# Designing a minibinder for a DUF7716 protein

The target is a DUF7716 domain-containing protein from Neisseriaceae.

Target sequence: MNPFAIQTKYRLFDLIDFVVDATKKNISDGRDYFEYRDIFIENISIDLADDPYCFVDEPLDDDLIDEDENPEGYSDFVISNKLKLLYYGQQFVSVIENSLLQKNEASIGEIVQNLKFYSKHDTYMDMK

Starting binder sequence: SERGILLEMRRIAMDAKARLENIYYKAKKKGASDEAFEIAEEMYGAVLEARSRIDEALEELRQ

Folding the sequences together gives this model.
């Protein structure tokens, strides 16, 4: 049973907690869930530290690509709700795994800092 | 479609990039041979070049 339904509103920190729990238990559940699901958000400029609402949806669908209206192949849900891609799911998991690799006791706030850093700098933040 | 294939390849490249970057952190923490680091650097460079070429190809399709 999937922990999160696609095209449904969830708090960002709930998604992070799921991946953190799976990572600490050394199970693949977080990686497996986000292998074929990406994270979308209504306002890409929102501060992720505020625990914004976001959505999970399937990756691009080649059949939906339209050069003028949908060049990225996003779902009708994403287009209709004017959502923006926040993270590829695999990227989201990798940043969280990196945070915990660098600092086993990394807080959600520190993990969010690494997520934000990755978006801005295209690489991981060095954590203490 | 050609755009769809390029977008899928870009997704793969981005995943490989993130994983290779994470391997560098693991290697620093646990130690690795000079040869292992050389191989990792070569893989990383190839992935970055692939992403760059994919991005160029996507831009050409817009024209």
């Amino acid at each position: 049973m999937n922990p999160f339904a696609i095209q449904t509103k969830y708090r960002l920190f709930d998604l992070i907690d799921f991946v953190v729990d799976a990572t600490k238990k050394n199970i693949s559940d977080g990686r497996d869930y986000f292998e074929y699901r990406d994270i979308f958000i209504e306002n890409i400029s929102i501060d992720l530290a505020d625990d914004p609402y976001c959505f999970v949806d399937e990756p691009l669908d080649d059949d939906l690509i339209d050069e003028d209206e949908n060049p990225e192949g996003y779902s009708d849900f994403v287009i209709s709700n004017k959502l923006k891609l926040l993270y590829y799911g695999q990227q989201f998991v990798s940043v969280i795994e990196n945070s915990l690799l660098q600092k086993n006791e990394a807080s959600i706030g520190e993990i969010v800092q690494n997520l934000k850093f990755y978006s801005k700098h295209d690489t991981y933040m060095d954590m203490k | 479609s050609e755009r769809g294939i390029l977008l899928e390849m870009r997704r793969i490249a981005m995943d490989a990039k993130a994983r290779l970057e994470n391997i560098y952190y693991k290697a620093k923490k646990k130690g690795a041979s000079d040869e292992a680091f050389e191989i990792a650097e070569e893989m990383y460079g190839a992935v970055l070049e692939a992403r760059s070429r994919i991005d160029e190809a996507l831009e050409e399709l817009r024209q």

All structures and outcomes here are computed predictions, and none has been checked by experiment.

1. Q: What do the binder replacements R11S, K17P and R19D do to predicted binding? A: They weaken it greatly, so the starting design remains the parent, the best design so far. In the parent, R11 forms a salt bridge with target D38, K17 forms one with target D122, and R19 sits near the like-charged target R31. The variant cannot be placed reliably on the target. Plausibly it suffers from losing the bridging side chains, and from a proline disturbing the binder's first helix.

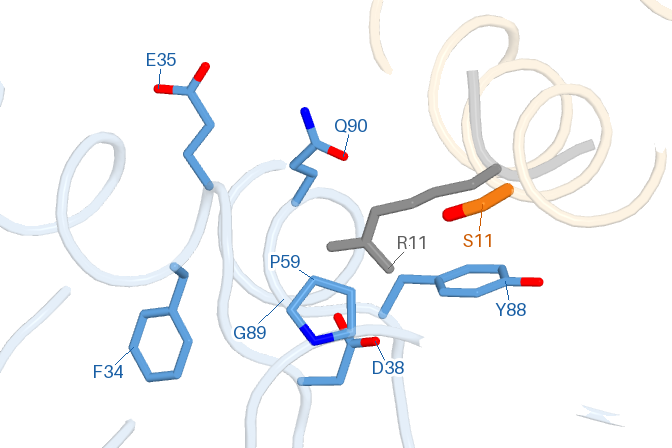
R11S, laid onto the parent's pose near target E35, D38, P59 and Y88, with the old side chain gray, the new one orange and target residues blue. Dashes in these pictures mark polar contacts in a single prediction; the text follows the consensus of the predictions, so the two can differ.

2. Q: Can you tell me whether L7H, E21H and R51H improve or worsen modelled binding? A: They worsen it sharply, and the parent stays. Binder H7 keeps leucine's contacts with target L60 and E72, adding a hydrogen bond to the latter. However, H21 loses the hydrogen bond to target Y118, and H51 loses the salt bridge to target D122. Histidine is shorter than arginine and mostly uncharged, which probably makes it a poor partner for that aspartate.

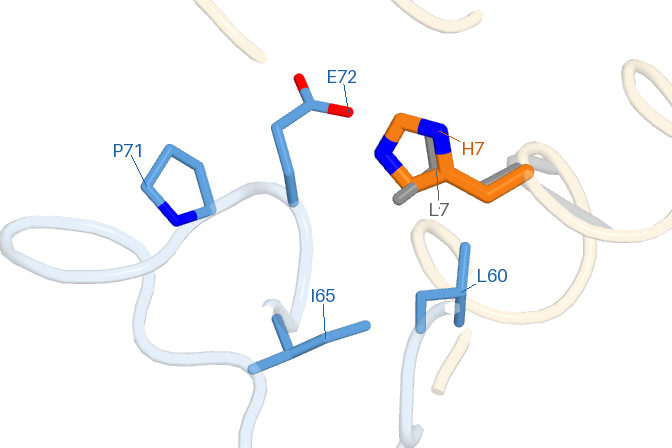
L7H beside target L60, I65, P71 and E72.

3. Q: Do R3Y, R10I and Y25H give this binder better predicted affinity than the parent has? A: No, far poorer, and none is kept. In the parent, R3 pairs with target E67, R10 grazes target Y88, and Y25 rests against target Q102 and Y124 while hydrogen bonding to D126. No dependable binding mode emerges for the variant. Removing arginines near an acidic stretch of the target is one possible cause.

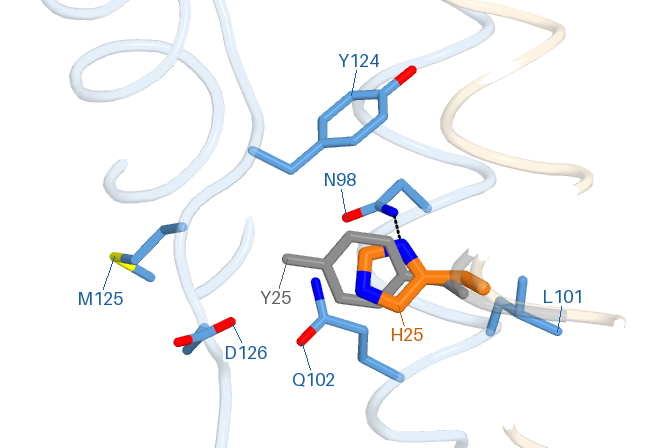
Y25H with target Q102, Y124 and D126.

4. Q: Do R3K, R11E and M14I weaken or strengthen the binder's computed grip? A: They weaken it severely, so the parent stands. The variant's placement is too uncertain to read new contacts from. R3K preserves the charge facing target E67, and M14I puts a branched side chain where methionine meets target Y88. R11E is the likeliest culprit, since it turns the partner of target D38 into an acid that should repel it.

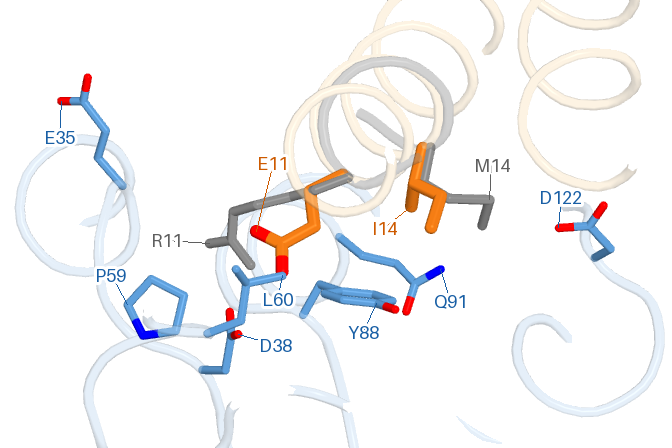
R11E and M14I with target E35, D38, P59 and Y88.

5. Q: Do L7N, Y25F and K26Y hurt predicted binding? A: Yes, badly, and they are dropped. Binder N7 still touches target L60 but loses target E72. F25 keeps the ring contacts with target Q102 and Y124, yet lacks the hydroxyl that bonds to target D126. Y26 lies against target L101, as lysine does. The losses at binder positions 7 and 25 could explain the result, though their effects cannot be separated.

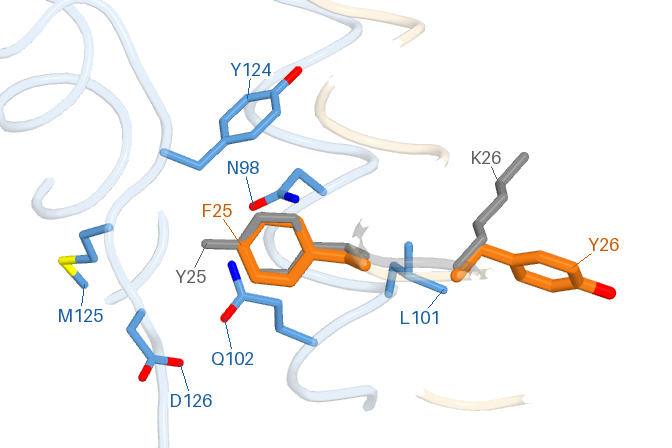
Y25F and K26Y near target L101, Q102, Y124 and D126.

6. Q: Before I put R3K, D15T and N22K on the order sheet, are they expected to hurt binding? A: Yes, predicted binding suffers, and the parent is retained. Binder K3 keeps the salt bridge to target E67 but gives up arginine's packing against target I65 and P71. T15 loses the salt bridge to target R31 and the hydrogen bond to target Q90. K22 trades a hydrogen bond with target N98 for a salt bridge with target E97, which apparently does not repay the losses.

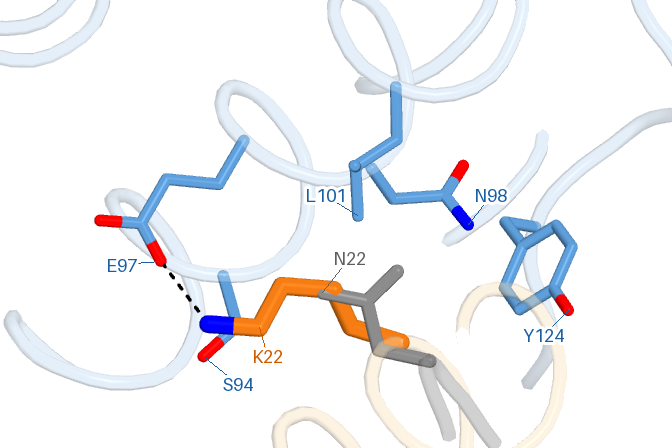
N22K among target E97, N98, L101 and Y124.

7. Q: What do M14Y, A27L and I54V do to modelled binding? A: They strengthen it, and this variant becomes the parent. Binder Y14 lies against target Y88, as methionine did, and an aromatic ring may suit that neighbour better. Nearby, binder R10 gains a salt bridge to target E72, although K17 loses its hydrogen bond to target Y118. L27 and V54 make no lasting target contact but could affect how the binder's helices fit together, so the credit belongs to the set.

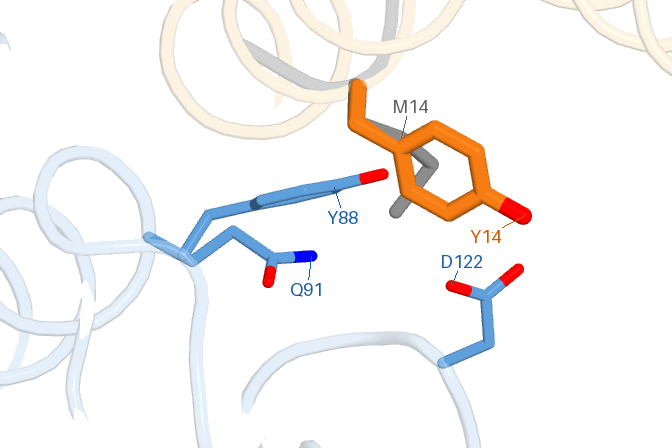
M14Y with target Y88, Q91 and D122.

8. Q: Can you tell me whether R11M, R19E and E21H improve or worsen predicted binding? A: They make it much worse and are discarded. The variant has no trustworthy position on the target. Methionine might mimic binder R11's contact with target P59, but it cannot form the salt bridge to target D38. E21H also removes a carboxylate that bonds to target Y118 and T123. Any attraction between binder E19 and target R31 seems insufficient to compensate.

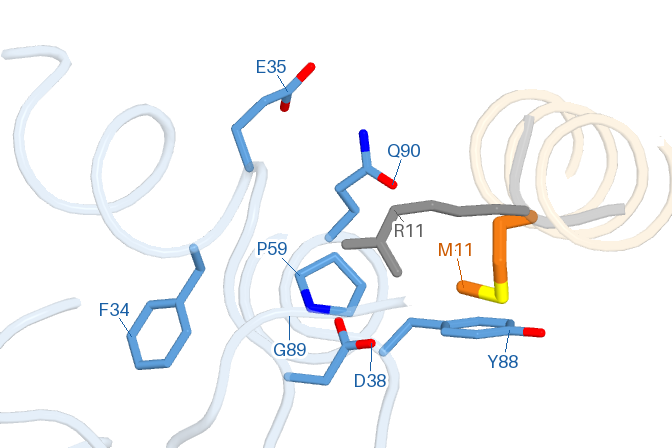
R11M, laid onto the parent's pose, with target E35, D38, P59 and Q90.

9. Q: Do E8I, E21R and R51Y give better computed affinity than the parent has? A: No, much poorer, so the parent carries on. Binder I8 preserves the contact with target L60. R21 still meets target Y124 but loses glutamate's hydrogen bonds to target Y118 and T123, while Y51 abandons the salt bridge to target D122. Binder Y14 picks up a hydrogen bond to that aspartate, perhaps a weak substitute for a charged partner.

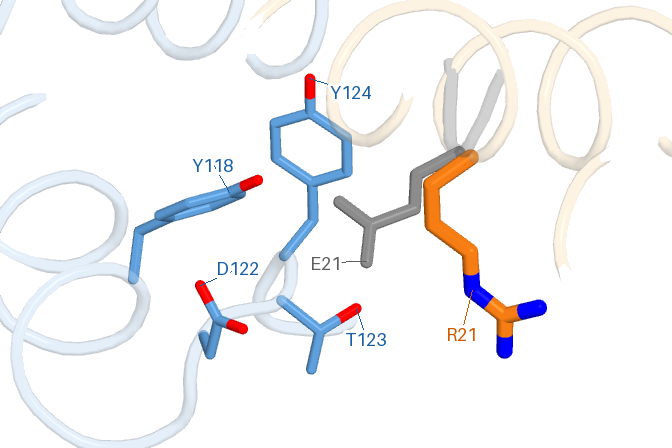
E21R beside target Y118, D122, T123 and Y124.

10. Q: Do G4I, K26G and R62Y weaken or strengthen the predicted grip? A: Neither; it is essentially unchanged, and the parent stays. Binder I4 settles against target L60, D62 and I65, which glycine only skims. Meanwhile, G26 gives up most of the contact with target L101, and Y62 loses arginine's contact with target P71. The gains and losses may cancel, or these peripheral contacts may each matter little.

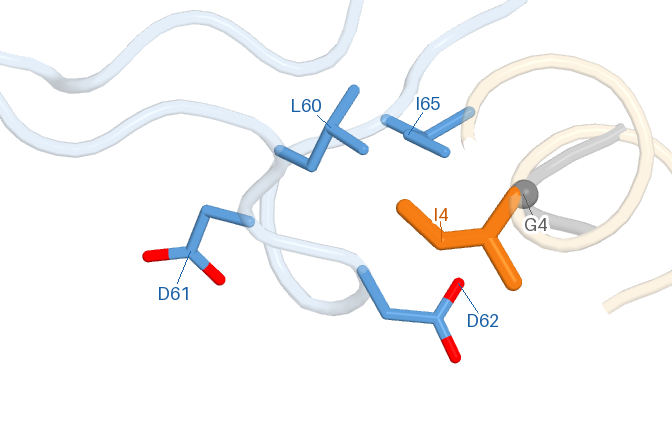
G4I with target L60, D61, D62 and I65.

11. Q: Do K26I, A40N and Y44H hurt modelled binding? A: No, they help, and all three pass into a new parent. Binder I26 touches target L101, as lysine did, and a hydrophobic side chain is plausibly a better match for leucine. Positions 40 and 44, on the binder's second helix, have no persistent target contact before or after. With no contacts gained, the interface does not clearly explain the improvement, and I26 cannot take sole credit.

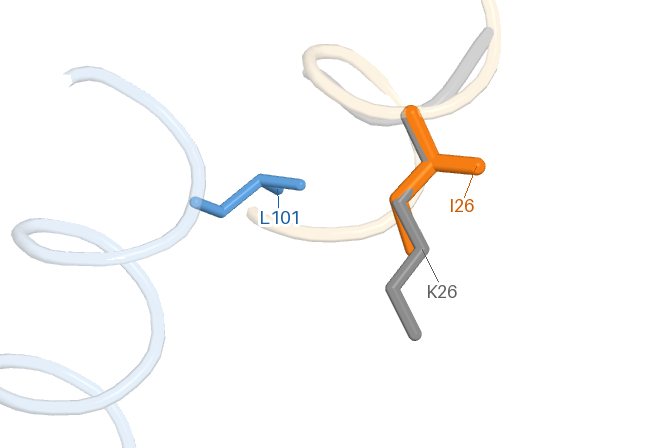
K26I next to target L101.

12. Q: Before I order Y24D, K30A and R62S, are they expected to hurt binding? A: No, they are predicted to be essentially neutral, and they are not carried forward. Binder positions 24 and 30 do not engage the target in either design. S62 exchanges arginine's contact with target P71 for a faint brush with target E67, suggesting that this end of the binder contributes little.

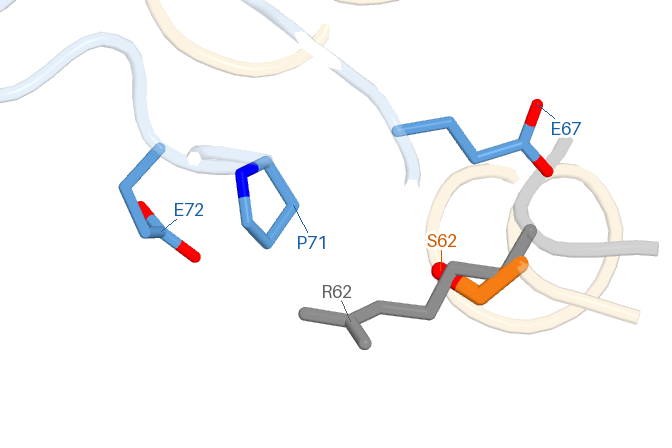
R62S with target E67, P71 and E72.

13. Q: What do R3E, R19D and E21I do to predicted binding? A: They weaken it drastically, leaving the parent in place. There, R3 lies along target I65 and P71, R19 is near target R31, and E21 hydrogen bonds to target T123. The variant yields no convincing complex. Turning two arginines into acids makes the binder considerably more negative, which may be unwelcome at a site rich in aspartate and glutamate.

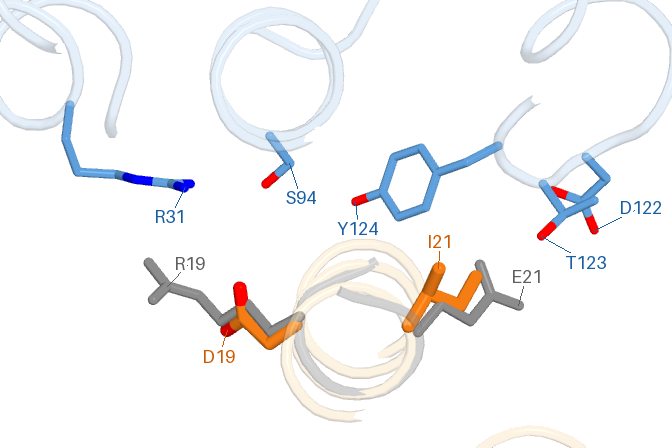
E21I and R19D, laid onto the parent's pose, with target R31, T123 and Y124.

14. Q: Can you tell me whether D15A, E21G and R62S improve or worsen computed binding? A: Neither; they look neutral, and the parent is kept. Binder A15 still touches target Q90 without the hydrogen bond. G21 loses the bond to target T123 and most contact with target Y124, and S62 lets go of target P71. Binder R11 regains a hydrogen bond to the backbone of target E35, which may compensate. Even so, D15 and E21 appear dispensable here, so earlier setbacks involving E21 may reflect the incoming residue or its companion replacements.

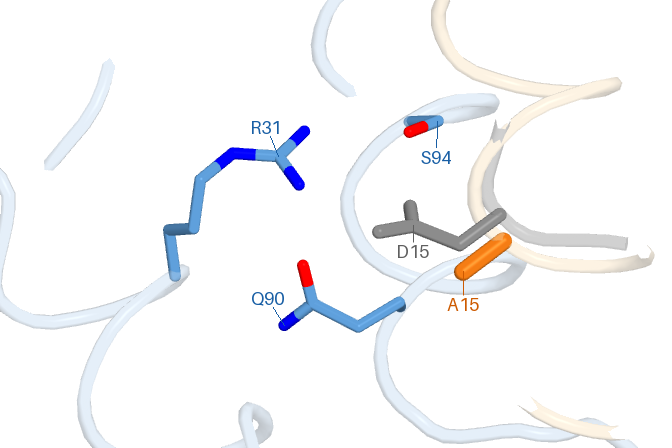
D15A near target R31, Q90 and S94.

15. Q: Do R3Y, I26M and R51H give better predicted affinity than the parent has? A: No, poorer, and they are set aside. Binder Y3 keeps the contact with target I65 but loses target P71, while M26 still meets target L101. H51 again fails to preserve the salt bridge to target D122. The lost arginines are the more likely cause, though neither is changed alone.

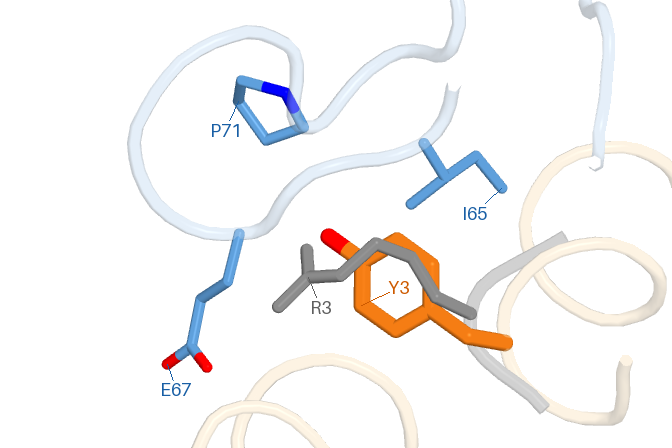
R3Y beside target I65, E67 and P71.

16. Q: Before R3E, D15Q and A18L go on the order sheet, are they expected to hurt binding? A: Yes, modelled binding suffers, and the parent remains. Binder L18 keeps alanine's backbone hydrogen bond to target Y124 and adds packing against target Q90, Q91, S94 and Y118. However, Q15 loses the hydrogen bond to target Q90, and E3 leaves target P71 and sits close to the like-charged target E67. That repulsion may outweigh the new packing, or the bulkier leucine may unsettle its neighbours.

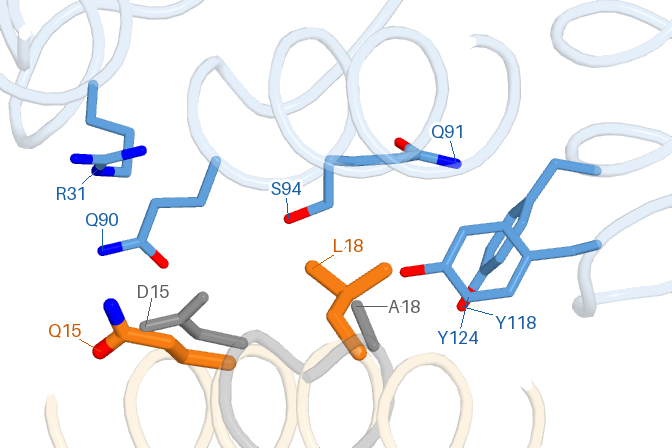
A18L and D15Q among target Q90, Q91, S94, Y118 and Y124.

The best design overall is variant 11, which carries M14Y, K26I, A27L, N at position 40 (A40N), Y44H and I54V. It is predicted to bind far better than the starting design, and its interface is modelled with confidence.

Final binder sequence: SERGILLEMRRIAYDAKARLENIYYILKKKGASDEAFEINEEMHGAVLEARSRVDEALEELRQ

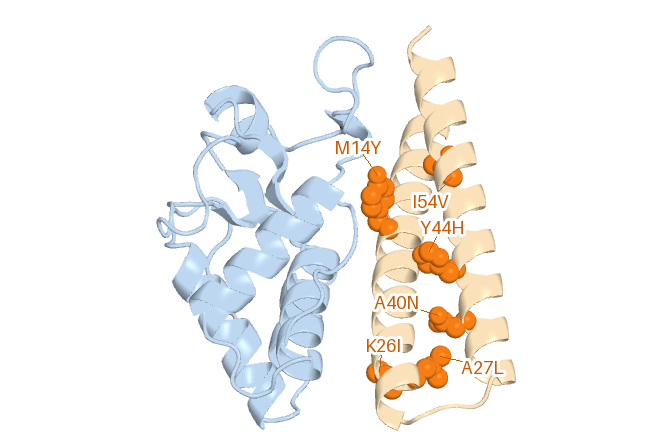
The final complex, with the target pale blue, the binder pale orange and side chains that differ from the start shown as orange spheres.

What does this target want from a binder? Because the replacements come in groups, each position's preference is an inference. The predictions favor a first helix that carries most of the interface, with positive side chains facing the target's acids: binder R11 with target D38, R10 with target E72, and K17 with target D122, joined there by R51 from the second helix. They also favor keeping binder R3 against target I65 and P71.

Around those charges, the predictions favor hydrophobic and aromatic contacts: binder L7 against target L60, Y14 against target Y88, and I26 against target L101. Binder Y25 supplies both a ring for target Y124 and a hydroxyl for target D126, while N22 offers an amide to target N98. Binder positions 15, 21 and 62 appear to tolerate small residues.

The predictions disfavor every variant that replaces binder R3, R11 or R51, as well as those with a polar residue at position 7 or proline at 17. They also disfavor every variant with an acid at binder position 19, however inviting the nearby target R31 looks. Extra packing is best sought where it leaves the binder's key positive charges in place.